Client: My target is a lipocalin/cytosolic fatty-acid binding domain-containing protein from Cyprideis torosa, possibly just one domain of it.

Target sequence: MGSSQLQGTWKLHSSENFEDYLKATTTGYDFCAAGRSTKDHDAKAELTITEKDGEWTILMQKKGDRHELKFRIGEEFQEVNPVTGQGIQSIVTEEDGKLTQIQRGIGKNGEDATIVREIDSNGKLLVTLSVGDVTARRIYTVA

Starting 71-residue minibinder: MSELALNPRARAYLERNFPGHARRYFEAVRRGDDETADEEFFDLVDLIGANGIPAGSLLDYLAEYRREMRQ

Predicted structure:
């Protein structure tokens, strides 16, 4: 059973509280222009999760652009913020079919962020992002 | 000061890492196409945010650029 069920290509279905999450990881963001309803979120990125020989890849693609994360479970790694060029210290662990990612110190008050990726009871990919007392949920369906 | 003081570092990273969205966003803003600019903006939020990357400085930059270009 494990985390192998996360593998596949997933399409964003809904997003909840993501604006507040972004505000908690940044300074000075004014989200009033960003829209927050599921009706405003009609363009759908694809999230592809694969694992081979212990290396995980999480790939986001949309309209020819892409952003990719690669890691091995239990091994610390640096991500590069594609907007600022800053290194982000990260680690992913696995338990009960869930992948839990800790991103160190990305909260605006120096908090760590936690991203949990799991399959919910309806077979959908649930991504839960938390920093400080803010939690966002993004739900993906099989593409 | 009437012109936007653009953060050249953020723009350079955006153009390097998301060239399609960057091009379409800036072109839409230049021609006053708010609906397309919104679409490209939200696409970037999805691309960056899917992996939890803090994107606020990009979002601040794009919003500030767009506001300045309406003047």
């Amino acid at each position: 059973m494990g985390s192998s069920q996360l593998q596949g290509t997933w399409k964003l279905h809904s997003s909840e509280n993501f604006e507040d999450y972004l505000k908690a990881t940044t300074t000075g963001y004014d989200f009033c222009a960003a829209g927050r309803s599921t009706k405003d979120h009609d363009a759908k990125a694809e999230l592809t999760i694969t694992e081979k020989d212990g290396e995980w890849t999480i790939l986001m693609q949309k309209k020819g652009d892409r952003h990719e994360l690669k890691f091995r479970i239990g091994e610390e790694f640096q991500e590069v913020n594609p907007v600022t060029g800053q290194g982000i210290q990260s680690i992913v662990t696995e338990e009960d079919g869930k992948l839990t990612q800790i991103q160190r110190g990305i909260g605006k008050n120096g908090e760590d962020a936690t991203i949990v990726r799991e399959i919910d009871s309806n077979g959908k990919l649930l991504v839960t992002l938390s920093v400080g007392d803010v939690t966002a949920r993004r739900i993906y369906t099989v593409a | 000061m009437s012109e936007l003081a653009l953060n050249p570092r953020a723009r350079a990273y955006l153009e390097r890492n998301f060239p399609g969205h960057a091009r379409r966003y800036f072109e839409a803003v230049r021609r006053g196409d708010d609906e397309t600019a919104d679409e490209e903006f939200f696409d970037l939020v999805d691309l960056i945010g899917a992996n939890g990357i803090p994107a606020g400085s990009l979002l601040d930059y794009l919003a500030e650029y767009r506001r300045e270009m309406r003047q």

How does the binder sit?

Consultant: Its H21, D43, D46 and L47 gather around the target's K62, K63 and D65, with the two aspartates forming salt bridges. The binder loop carrying N51, I53 and P54 reaches the target's H67, N81 and I88, while the first helix lies against target residues 82 to 85. All structures and binding effects here come from computation, not experiment.

Client: What are E to Y at position 39 and F to R at position 42 likely to do to binding?

Consultant: Likely nothing much. Binder position 39 gives up its salt bridge to the target's K63, and position 42 moves from the target's G35 to S37. That bridge may be dispensable, or the substitutions may offset each other. The starting design remains the current lead.

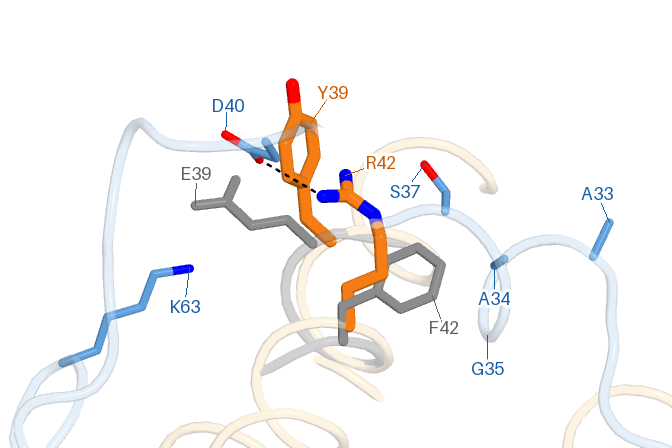
E to Y at position 39 and F to R at position 42 near target G35, S37 and K63, with old side chains gray, new ones orange and target residues blue. These views use one predicted model apiece and draw its polar contacts as dashes; the text counts only contacts that most of the models share.

Client: Does F to L at position 42, alone, bind more tightly or more loosely?

Consultant: More tightly, by prediction. On the binder's third helix, phenylalanine rests against the target's G35, whereas leucine reaches T38 and H41. The smaller, branched side chain probably fits this patch better. This design becomes the current lead.

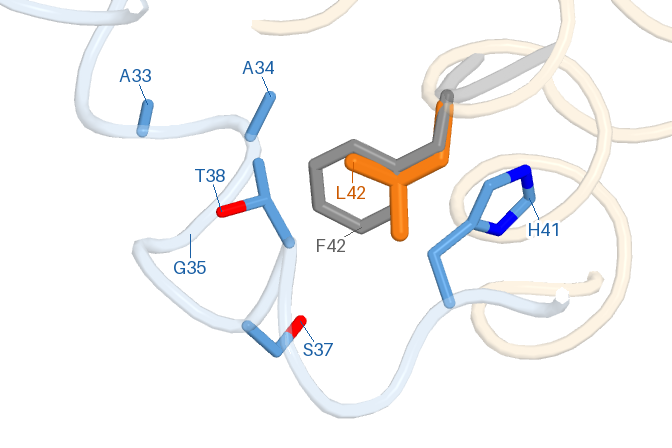
F to L at position 42, with target G35, T38 and H41.

Client: Suppose someone swaps in H to N at position 21, P to S at position 54 and S to N at position 57. Is that an upgrade?

Consultant: No, a large predicted downgrade, with no reliable placement of the binder. In the lead, H21 hydrogen-bonds to the target's D65, P54 rests on its E79 and I88, and S57 hydrogen-bonds to its N81. Disturbing any of these could be responsible.

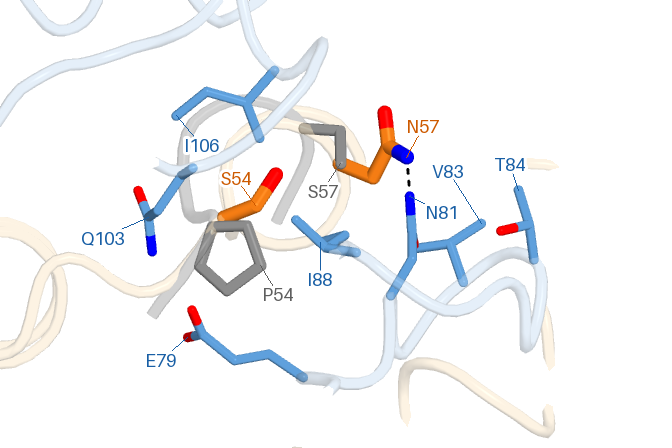
P to S at position 54 and S to N at position 57, with target E79, N81 and I88.

Client: Is binding diminished with P to L at position 54 and E to W at position 64?

Consultant: Yes, it is predicted to be diminished. Leucine in the binder's loop keeps the target's I88 and trades E79 for N81 and I106. Tryptophan loses the glutamate's contact with the target's Y29 and finds no lasting replacement. Added hydrophobic bulk doesn't pay here, though either substitution could be the cause.

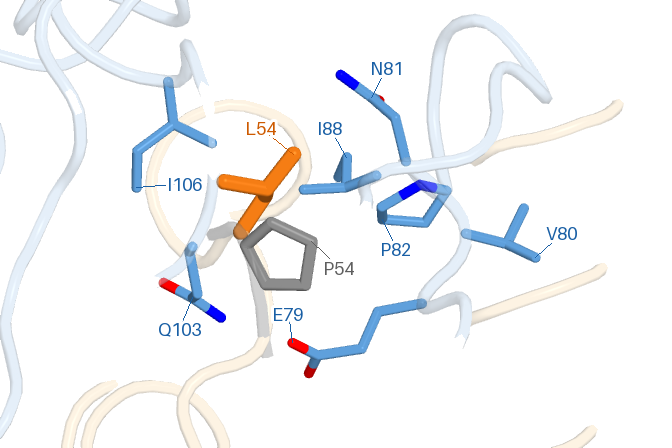
P to L at position 54, with target E79, N81, I88 and I106.

Client: What are P to A at position 54 and G to L at position 56 likely to do?

Consultant: Likely enhance binding. Alanine keeps the proline's contacts with the target's E79 and I88 and adds a backbone hydrogen bond to E79, plausibly because it has the amide hydrogen proline lacks. Leucine replaces the glycine's backbone bond to the target's T25 with side-chain packing, and may steady the binder's fourth helix. They share the credit, and both enter the current lead.

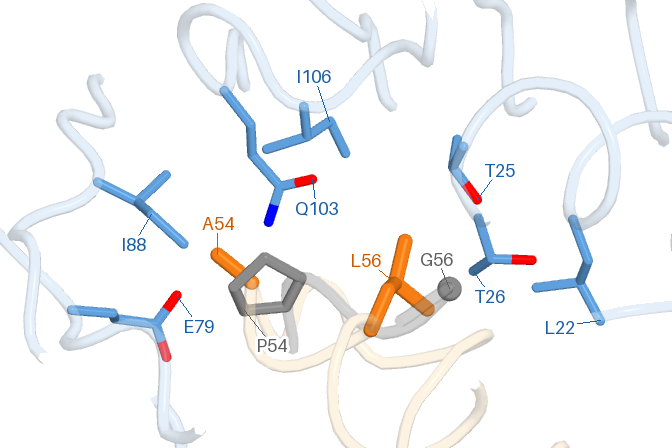
P to A at position 54 and G to L at position 56, with target T25, E79 and I88.

Client: Would you tell me whether G to A at position 49, N to P at position 51 and I to P at position 53 give tighter or looser binding?

Consultant: Tighter than the current lead, as modelled. Binder position 51 leaves the target's M60 to lie along H67, E68 and L69, with a backbone hydrogen bond to Q101. Position 53 moves from the target's H67 to Q103 and I106, while A49 only grazes the target. The prolines may stiffen the loop in a suitable shape, though no substitution is isolated. All three carry forward.

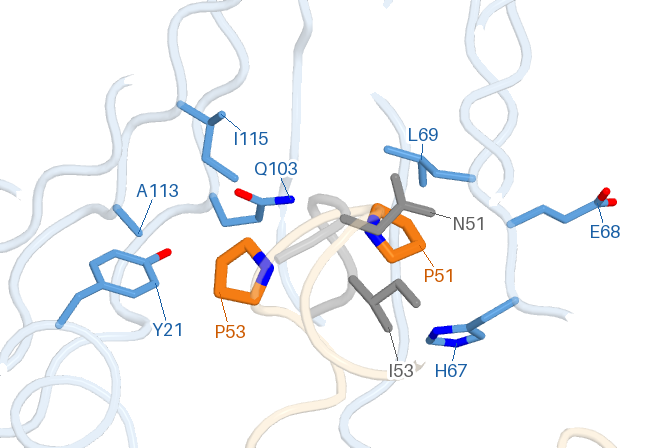
N to P at position 51 and I to P at position 53, with target H67, E68, L69 and Q103.

Client: Would swapping in A to M at position 55 be an upgrade?

Consultant: No, a predicted downgrade. Methionine keeps the alanine's contact with the target's P82 and also reaches H67. But the binder's Y13 loses its hydrogen bond to that histidine, and its F18 and L47 come off the target's D65. The longer side chain probably crowds its neighbours, so alanine stays.

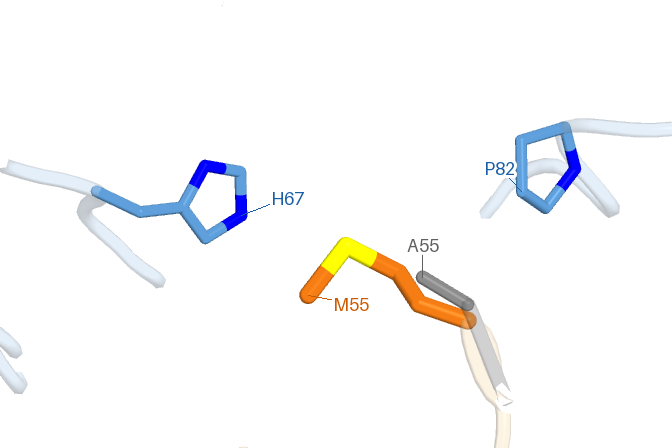
A to M at position 55, with target H67 and P82.

Client: Is binding diminished by F to R at position 18, D to N at position 38 and D to L at position 43?

Consultant: Yes, sharply in the prediction, and the binder's position becomes uncertain. In the lead, its F18 lies against the target's D65 and H67, and its D38 is peripheral. Its D43 hydrogen-bonds to the target's H41 and forms salt bridges with K62 and K63, which leucine cannot do. That loss is a plausible cause, but so is losing the aromatic ring.

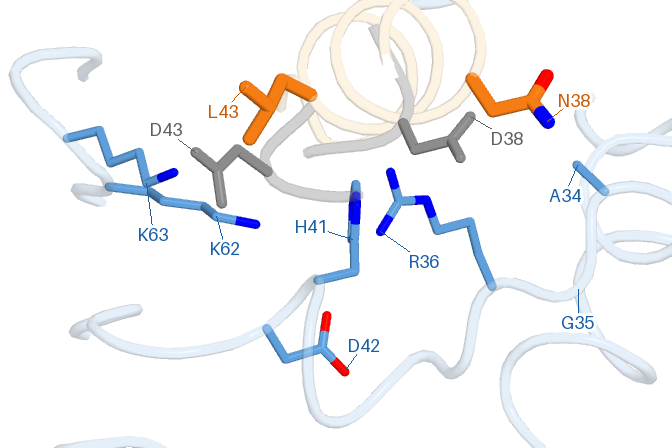
D to L at position 43 and D to N at position 38, with target R36, H41, K62 and K63.

Client: What should I expect from Y to W at position 13, H to Y at position 21 and I to G at position 48?

Consultant: Much weaker predicted binding. The binder's W13 touches the target's H67 without the tyrosine's hydrogen bond, and G48 loses the isoleucine's backbone bond to that same residue. At binder position 21, tyrosine keeps only the backbone bond to the target's D65, giving up the side-chain bond and the packing against K62, K63 and D65. The blame can't be divided.

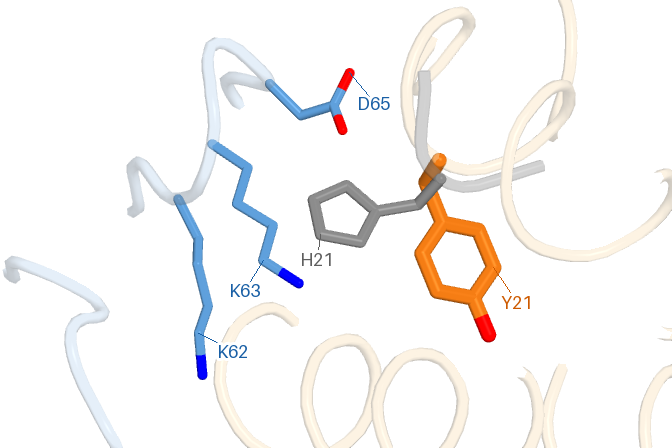
H to Y at position 21, with target K62, K63 and D65.

Client: With L to M at position 4 and L to Y at position 47, is binding tighter or looser?

Consultant: Far looser, unfortunately, by prediction. The binder's M4 settles against the target's V83, which leucine only brushes. Y47 keeps much of the leucine's packing and hydrogen-bonds to the backbone of the target's K62 and D65. Yet binder positions 47 and 48 both lose their backbone bonds to the target's H67, suggesting that the larger ring displaces the helix end.

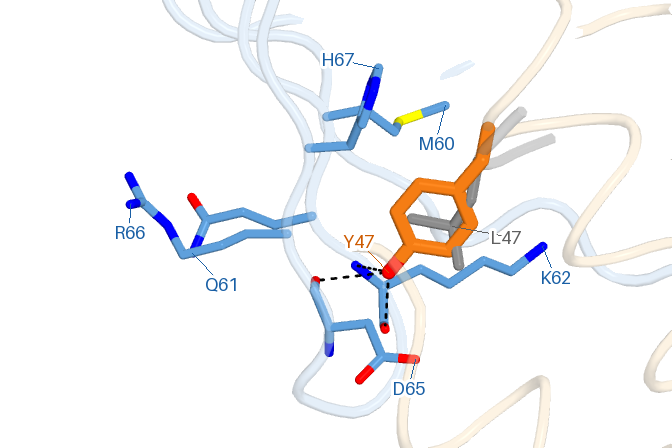
L to Y at position 47, with target M60, K62, D65 and H67.

Client: Suppose A to M at position 54 and R to F at position 66 go in. An upgrade?

Consultant: No, a large computed downgrade. Methionine keeps the target's E79 and adds H67, while phenylalanine reaches the target's F31 and A33, where arginine has no persistent partner. Meanwhile, the binder's Y13 and I48 lose their hydrogen bonds to the target's H67. Crowding there could explain it, though position 66 may contribute.

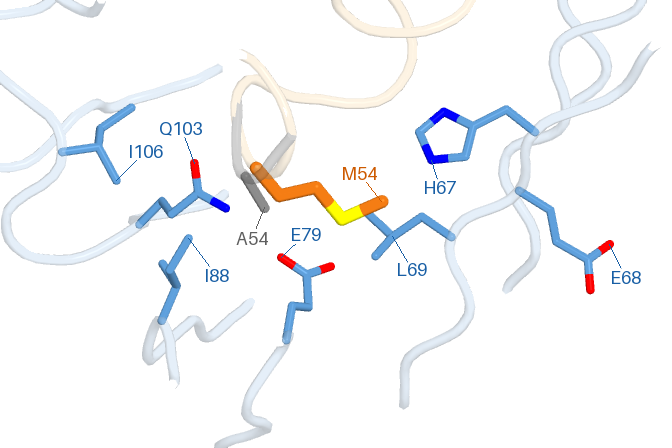
A to M at position 54, with target H67, E79 and I88.

Client: Is binding diminished with just H to W at position 21?

Consultant: Yes, greatly, according to the prediction. Like tyrosine, tryptophan retains only the backbone bond to the target's D65. The binder's Y13, L47 and I48 also lose their hydrogen bonds to the target's H67. This lone substitution suggests that histidine's compact, polar ring suits the site beside the target's K62, K63 and D65.

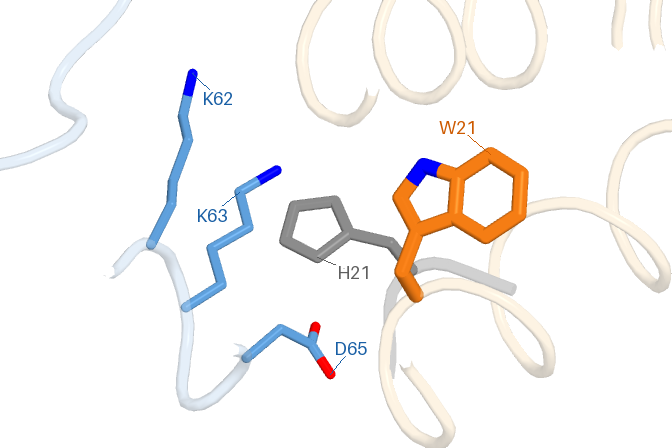
H to W at position 21, with target K62, K63 and D65.

Client: What are N to R at position 17, S to D at position 57 and D to Q at position 60 likely to do?

Consultant: Likely very little. Binder position 17 stays at the fringe, and D57 preserves the serine's contacts with the target's N81 and V83. Q60 keeps a hydrogen bond to the backbone of the target's T27, though it loses the aspartate's other contacts with T26 and T27. These positions seem to tolerate some polar exchanges. The lead is unchanged.

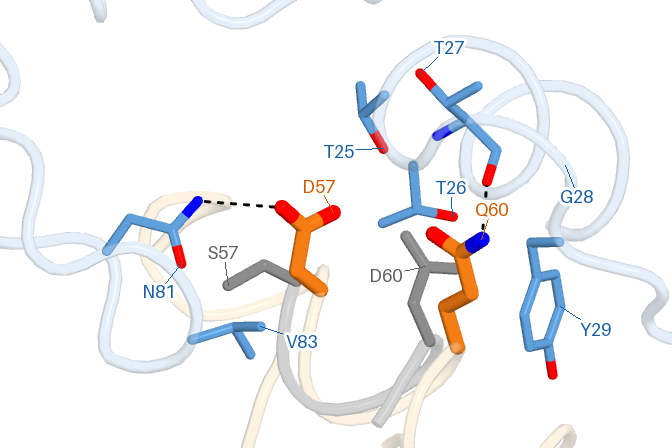
D to Q at position 60 and S to D at position 57, with target T26, T27, N81 and V83.

Client: Do A to F at position 10, P to M at position 51 and D to K at position 60 tighten or loosen binding?

Consultant: They are predicted to loosen it greatly. The binder's F10 touches the target's P82 but loses the alanine's backbone bond to it. M51 lets go of the target's E68 and L69, and its backbone bond shifts from Q101 to Q103. K60 still touches the target's T26 but no longer bonds to T27. Any of these losses might matter.

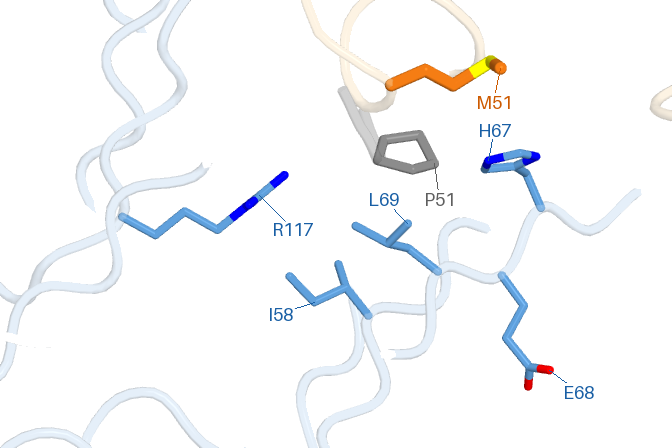
P to M at position 51, with target H67, E68 and L69.

Client: Would D to Y at position 38, L to N at position 56 and L to Y at position 58 be an upgrade?

Consultant: No, a severe predicted downgrade, without a trustworthy bound arrangement. In the lead, the binder's D38 hardly meets the target, while L56 nestles against the target's L22 and T25, and L58 against P82. Polar asparagine may suit that greasy contact poorly, and either tyrosine may be too bulky.

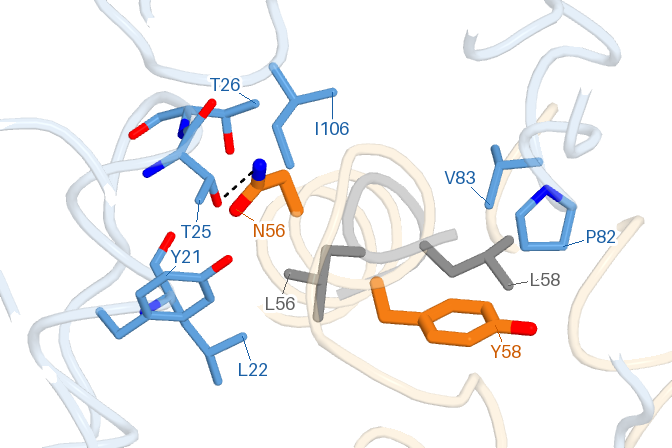
L to N at position 56 and L to Y at position 58, with target L22, T25 and P82.

Client: Is binding diminished by P to S at position 19, L to E at position 42 and P to Y at position 51?

Consultant: Yes, heavily, as modelled. Yet each gains hydrogen bonding: the binder's S19 to the target's D65, E42 to its S37, and Y51 to its M60 and H67. Elsewhere, the binder's F18 and L47 come off the target's D65. The new contacts don't explain the decline; lost proline rigidity or the cost of shielding a charge from water might.

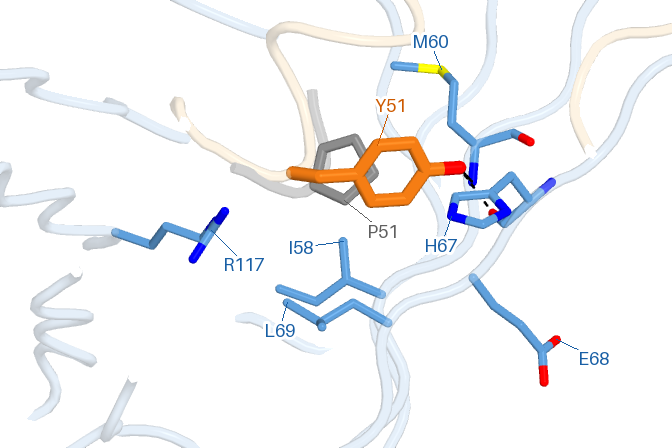
P to Y at position 51, with target M60, H67, E68 and L69.

Client: What's R to H at position 9 likely to do?

Consultant: Likely nothing. On the binder's first helix, arginine lies across the target's P82, T84 and G85, whereas histidine only skims P82. Those contacts apparently add little, and the lead keeps its arginine.

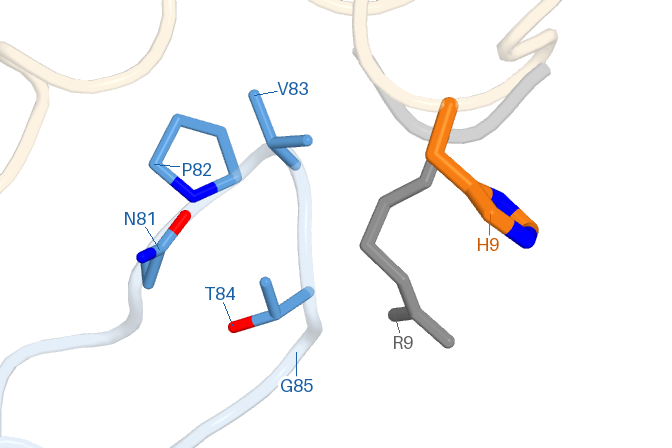
R to H at position 9, with target P82, T84 and G85.

Client: Which design comes out best overall?

Consultant: The current lead, with L42, A49, P51, P53, A54 and L56. Its interface is confidently modelled, and its predicted binding is far better than the starting design's.

Final sequence: MSELALNPRARAYLERNFPGHARRYFEAVRRGDDETADEEFLDLVDLIAAPGPAALSLLDYLAEYRREMRQ

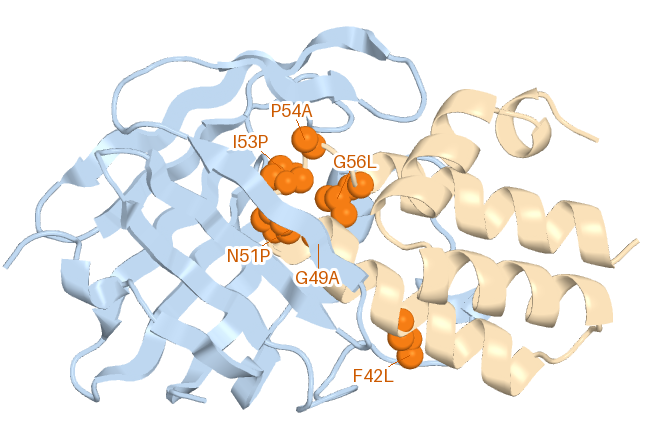
The whole final complex, with the target pale blue, the binder pale orange and side chains that differ from the start as orange spheres.

Client: So what does this target want from a binder?

Consultant: Around the target's K62, K63 and D65, the predictions favor histidine at binder position 21, aspartate at 43 and leucine at 47, with D46 also pairing with K62 and the target's R138. They favor keeping the backbone bonds from binder positions 47 and 48 to the target's H67.

They also favor a compact binder loop, with prolines at 51 and 53 and alanines at 54 and 55. Leucine suits binder position 42, near the target's H41, and position 56, against its L22 and T25. Binder positions 9, 17, 57 and 60 tolerate the polar alternatives H, R, D and Q, respectively.

The main thing to avoid is extra bulk near the target's D65 and H67, where larger side chains repeatedly accompany the loss of existing hydrogen bonds. Single substitutions support the preferences at binder positions 21, 42 and 55; the others rest on combined changes or modelled contacts and are less certain.